Substitutions in a minibinder against a winged helix-turn-helix protein

Our target is a winged helix-turn-helix domain-containing protein from Alphaproteobacteria: MGLVTPLGQIVLAHETEFSLGGLRVCPSRREVIARGGRQLLQPRIMQVLVALARRRGEVVSHDELIATCWDGYAVSDDAIHRCIARLRRLSEAHGGFTLETVARVGYQLTESIVAAGGGPSTDGPGDQLPWEWFPQ

We start from this minibinder: PSDADIIVEALRRANQPQDVFDYMVLKVKSKRLKKYIKKIIKKIDDINELEELIKKGIRLLKKLLDKFGFSEEAKELAKKAAMELVERIKAQQ

All the structures and binding outcomes here are computed predictions, not measurements.

We begin with E9→T in the binder's first helix, and predicted binding is about the same. The glutamate only grazes target Y73, so there is little to lose when threonine makes no lasting contact. The pose shifts, and binder N15 loses its hydrogen bond to target Q9. We keep the starting design.

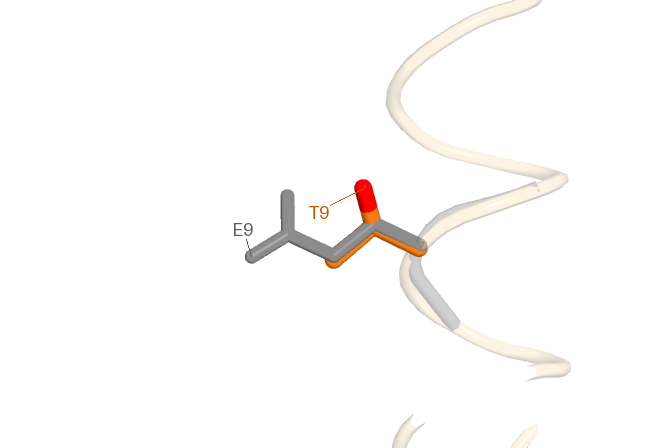
E9→T is shown with the old binder laid onto the new pose, the old side chain gray and the new orange; target residues, blue in close-ups, are too distant to appear. These views use one predicted model apiece and draw its polar contacts as dashes; a bond that most other predictions lack is treated as absent in the text.

Next come N48→D, in the loop before helix 4, and L77→K, in helix 5. The modelled interaction is essentially unchanged, and neither is adopted. Aspartate stays against target L40 and turns a hydrogen bond with target R86 into a salt bridge. Its backbone hydrogen bond to target R30 goes, however, as does the bond from binder N15 to target Q9, so gains and losses may cancel. Position 77 stays off the interface.

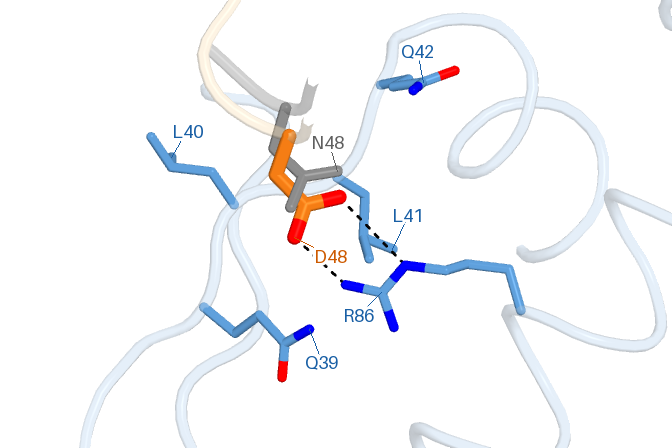
N48→D is shown with target Q39, L40, L41, Q42 and R86.

Now take R13→K in helix 1 with K56→L in helix 4. Predicted binding is stronger, making this the best design so far. Lysine still rests against target Y73, though without the backbone hydrogen bond, and position 56 has no steady contact before or after. Elsewhere, binder Y23 settles against target W70 and V75. That extra nonpolar contact may explain the gain, but we cannot credit either substitution alone.

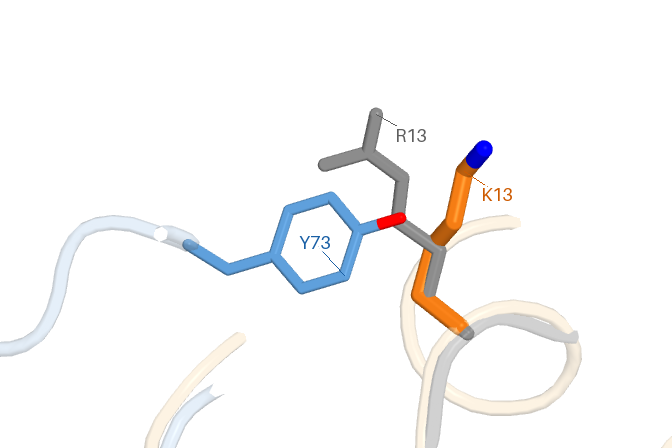
R13→K appears beside target Y73, with the old binder laid onto the new pose.

On that design, I44→L in helix 3 leaves predicted binding about level and is set aside. This position hydrogen-bonds to target Q42 through its backbone, which leucine does too. Binder D45 loses its salt bridge with target R82 at no apparent cost.

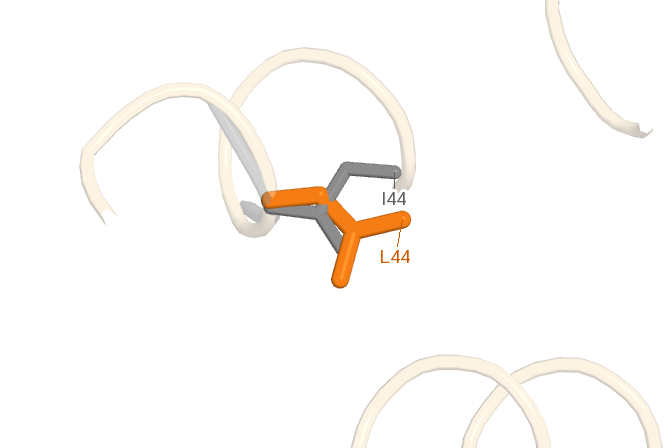
I44→L is shown with no target residue near enough to draw.

With Q16→D, in the loop after helix 1, the modelled interaction gets much weaker. Glutamine lies against target P43, whereas the aspartate variant cannot be placed reliably on the target at all. That leaves us no new contacts to explain the drop, and glutamine stays.

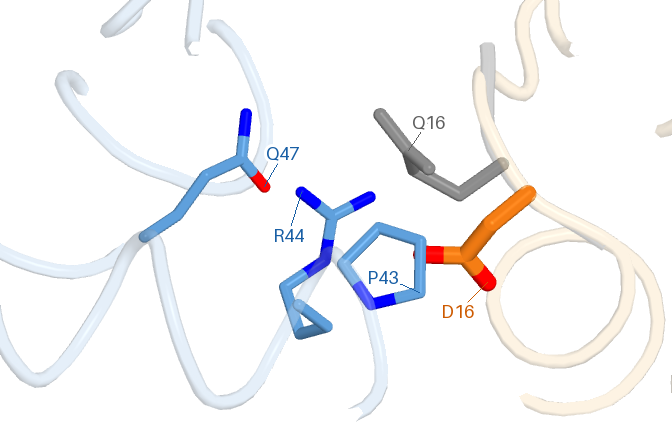
Q16→D is shown with target P43, R44 and Q47.

What about L26→Q in helix 2? Predicted binding is far weaker, so we keep leucine. It nestles against the target loop of A74, V75 and S76, and with glutamine no dependable bound arrangement emerges. A polar amide is probably a poor partner for the nonpolar alanine and valine there.

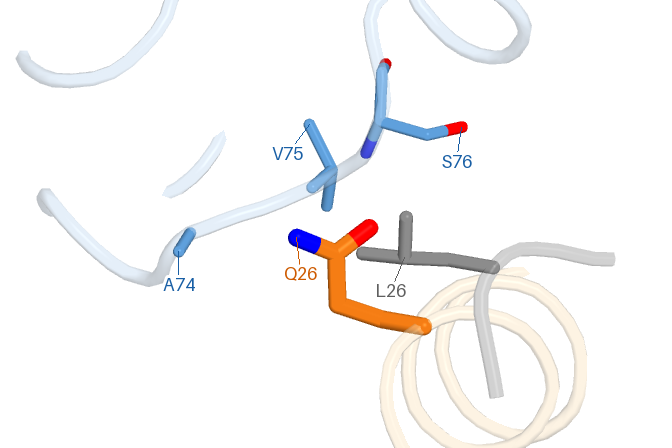
L26→Q appears with target A74, V75 and S76.

The next variant combines Q18→M in helix 2 with I44→L and N48→D. The modelled interaction gets stronger, and all three are carried forward. Position 18 trades a hydrogen bond to target Q42 for light contact with target Q42 and R82, while binder L44 keeps its backbone bond to that glutamine. Binder D48 forms a salt bridge with target R86 and still leans on target L40, but loses hydrogen bonds to target R30 and L40. The pose shifts, and binder N15 releases target Q9. Methionine is the only newcomer, yet it is never tried alone, so the gain belongs to the combination.

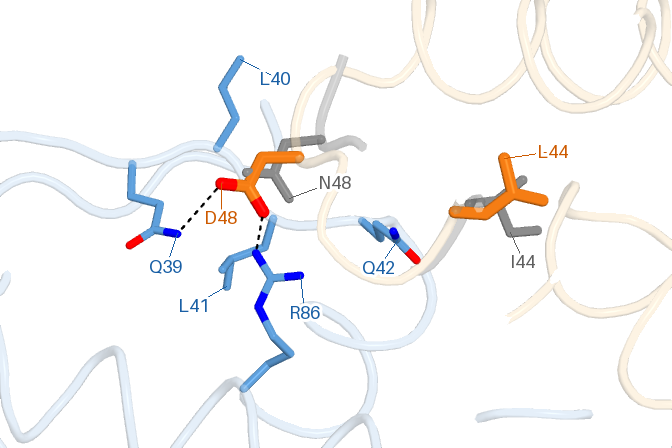
N48→D and I44→L are shown with target Q39, L40, L41, Q42 and R86.

At the start of helix 4, L50→E makes predicted binding weaker and is dropped. Leucine lies against both R30 and P43 of the target. Glutamate makes a salt bridge with the arginine but leaves the proline, suggesting that nonpolar contact is worth more here than a charge pair.

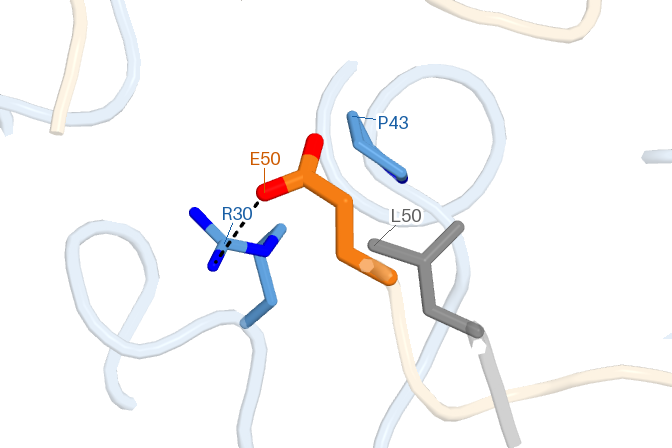
L50→E is shown beside target R30 and P43.

Now Q16→A, Y23→E, D48→E and L50→V arrive together. The modelled interaction gets much weaker, and none is kept. Alanine holds on to target R44 and valine to target R30, but both lose target P43. Position 23, in helix 2, loses target Y73, and the longer glutamate at 48 only brushes the target, without the salt bridge to R86. Binder Q93 also loses a hydrogen bond to target R30, although binder D45 gains contact with target R82. The losses probably add up, and we cannot single one out.

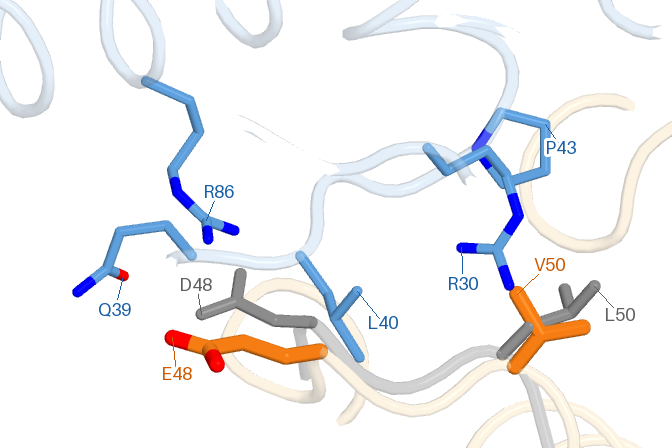
D48→E and L50→V appear with target R30, Q39, L40, P43 and R86.

Next is Q16→D, on the design carrying M18, L44 and D48. Predicted binding is stronger, and this becomes the best design so far. Glutamine touches target P43 and R44, while aspartate keeps only the arginine. Its negative charge may suit that neighbour, though no salt bridge appears. Recall that the same substitution is strongly disfavored before those three changes. Perhaps the shifted pose is what lets aspartate fit.

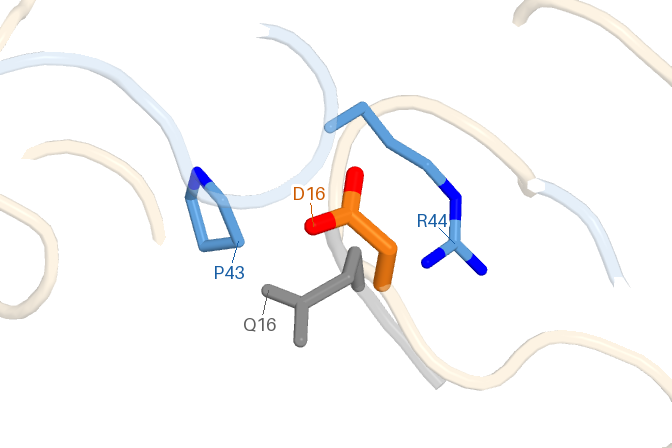
Q16→D is shown next to target P43 and R44.

In helix 3, I37→A with D46→G makes no real difference to the modelled interaction. Neither position steadily touches the target, before or after, which fits that result. The pair is left behind.

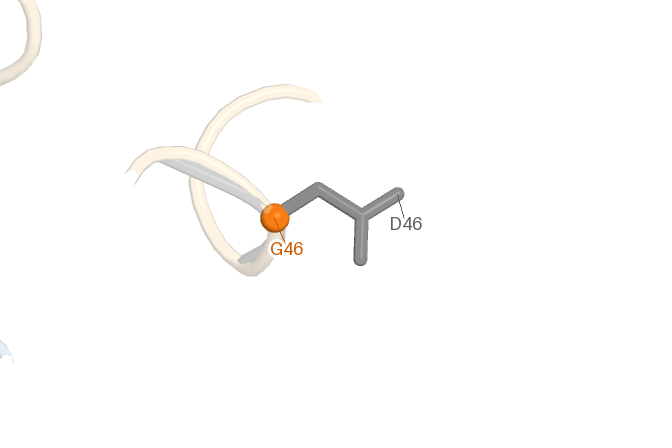
D46→G is shown with no target residue within drawing range.

Then we have L26→I with I47→V, the latter in the loop after helix 3. Predicted binding is weaker, and both are discarded. Isoleucine still meets target A74, V75 and S76, and valine retains the backbone hydrogen bond to target Q42, so the contacts do not explain the loss. Branching nearer the backbone might fit less well at 26, but the two substitutions are not separated.

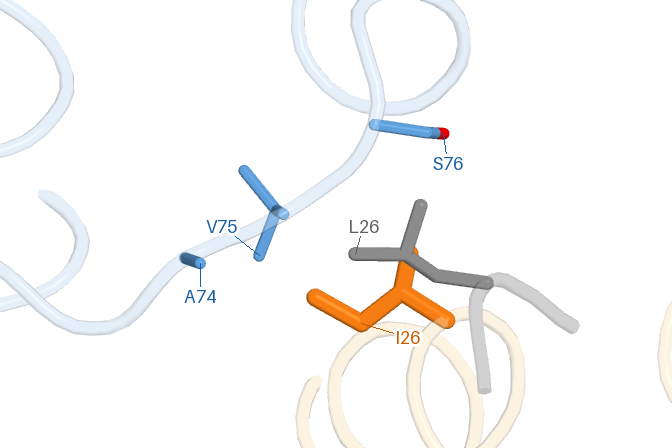
L26→I appears alongside target A74, V75 and S76.

Consider D46→G in helix 3, G57→M and K63→E in helix 4, and L77→K in helix 5. The modelled interaction gets stronger, and all four join the best design so far. None of these positions has a steady target contact in either form, but the pose shifts and binder D45 comes to rest against target R82. The effect may be indirect, through how the helices sit together, and the contacts do not tell us which substitution matters.

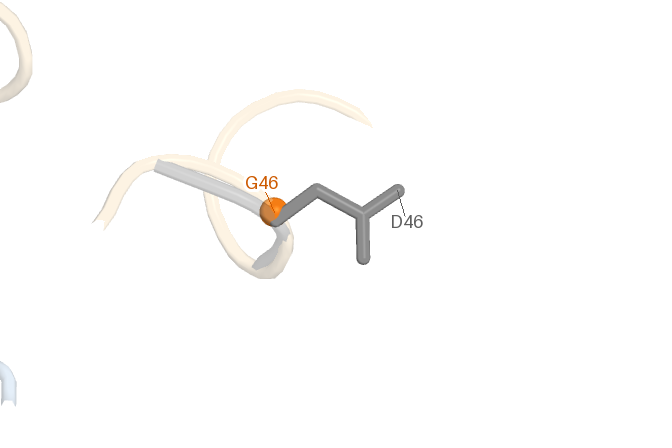
D46→G is shown with the old binder laid onto the new pose and no target residue close enough to draw.

Back in helix 2, V25→A leaves predicted binding much as it is, and valine stays. It only skims target S76, so little is presumably lost when the smaller alanine falls short. Meanwhile, binder D45 gains a salt bridge to target R82 with no evident net benefit.

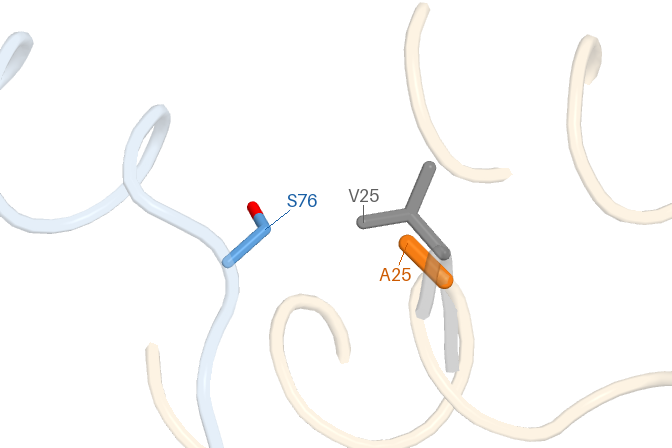
V25→A is shown with target S76.

With D16→Q, plus M83→N and V86→I in helix 5, the modelled interaction gets weaker, and we keep none of them. Glutamine touches target P43 as well as R44, and binder D45 gains a backbone hydrogen bond to target Q42, but binder D19 loses its hydrogen bond to target W70. The result fits a preference for aspartate at 16 in this setting. Still, positions 83 and 86, though off the interface, could contribute through the fold.

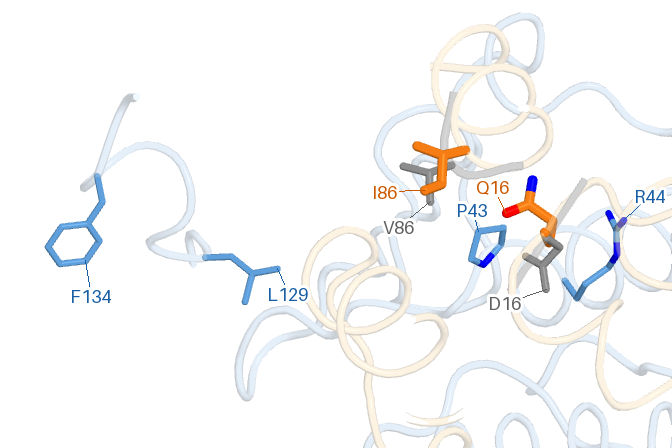
D16→Q and V86→I appear with target P43, R44, L129 and F134.

Another variant brings E49→P in the loop before helix 4, I58→L within that helix, and E73→K in helix 5. Predicted binding is weaker, so these are dropped. Binder E49 lies against target L40, which proline hardly reaches, while positions 58 and 73 make no steady contact. As the pose shifts, binder Y23 gains contacts with target W70 and V75, but binder D19 and D22 lose theirs with those respective residues. The salt bridge from binder D48 to target R86 also goes. Proline's rigid backbone may reshape the loop, though it is not tested alone.

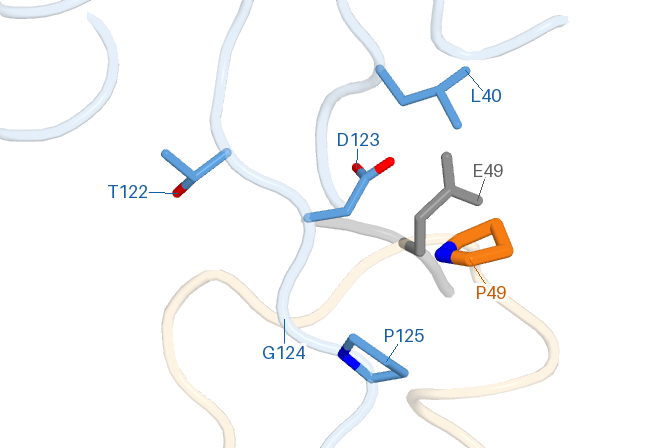
E49→P is shown with target L40, T122, D123, G124 and P125.

At the binder's C-terminus, Q93→I leaves the modelled interaction about the same and is not taken up. Either side chain merely grazes target R30. Binder Y23 picks up target V75 as binder D22 loses it, and the hydrogen bond from binder D19 to target W70 disappears, suggesting that this bond is dispensable.

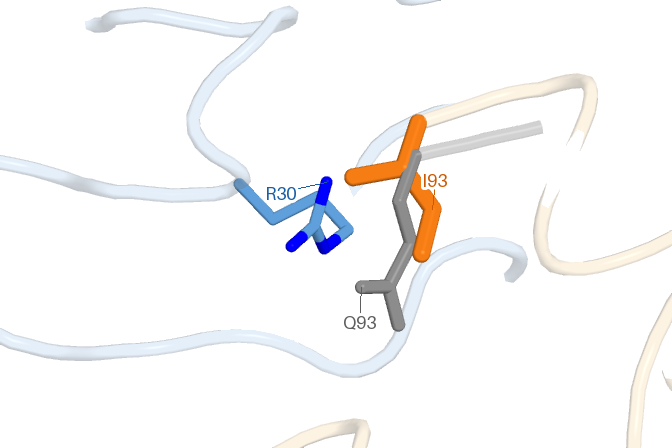
Q93→I appears next to target R30.

Now take I47→T and L50→D, with K90→N in helix 5. Predicted binding is far weaker, and the variant is rejected. Threonine preserves the backbone hydrogen bond to target Q42, and position 90 remains out of contact. Aspartate at 50, like glutamate earlier, forms a salt bridge with target R30 and gives up target P43. Binder E49 also comes away from target L40, and binder L53 from target Q42. Looser contact along this whole stretch is a plausible cause, without blame falling on one substitution.

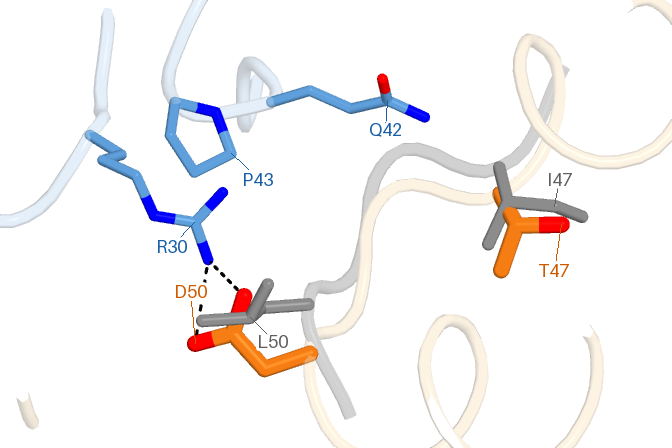
L50→D and I47→T are shown with target R30, Q42 and P43.

The best design overall therefore carries R13→K, Q16→D, Q18→M, I44→L, D46→G, N48→D, K56→L, G57→M, K63→E and L77→K. Its predicted binding is far stronger than that of the starting design, and its interface is modelled with confidence.

Here is its sequence: PSDADIIVEALRKANDPMDVFDYMVLKVKSKRLKKYIKKIIKKLDGIDELEELIKLMIRLLKELLDKFGFSEEAKEKAKKAAMELVERIKAQQ

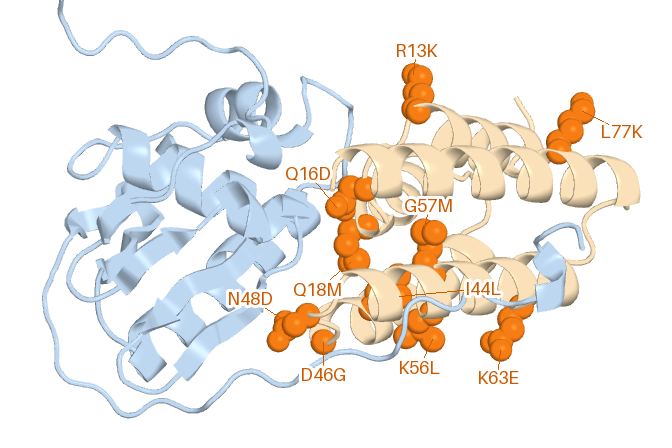
The whole final complex has the target in pale blue and the binder in pale orange, with side chains that differ from the start as orange spheres.

So what does this target want from a binder? The predictions favor leucine at binder position 26, against target A74, V75 and S76, and leucine at 50, against target R30 and P43. Around these they favor acidic side chains facing the target's arginines: binder D19 with target R44, binder D22 with target R82, and binder D48 with target R86, although the first two are never varied. Aspartate at binder position 16 is favored only once M18, L44 and D48 are present.

Target Q42 takes backbone hydrogen bonds from binder positions 44 and 47, which survive every side chain tried there, and it meets the nonpolar M18 and L53 of the binder. Binder K13 and Y23 meet target Y73 and A74, respectively, while binder I41 and D45 rest against target R82, and binder E49 against target L40.

The predictions argue against a polar amide at binder position 26, and against an acid at 50 even when it makes a salt bridge. Less certainly, since they come with other substitutions, they discourage glutamate at 23 or 48, isoleucine at 26 and proline at 49. Above all, they favor keeping the two leucines seated, and judging each charge pair within the design that surrounds it.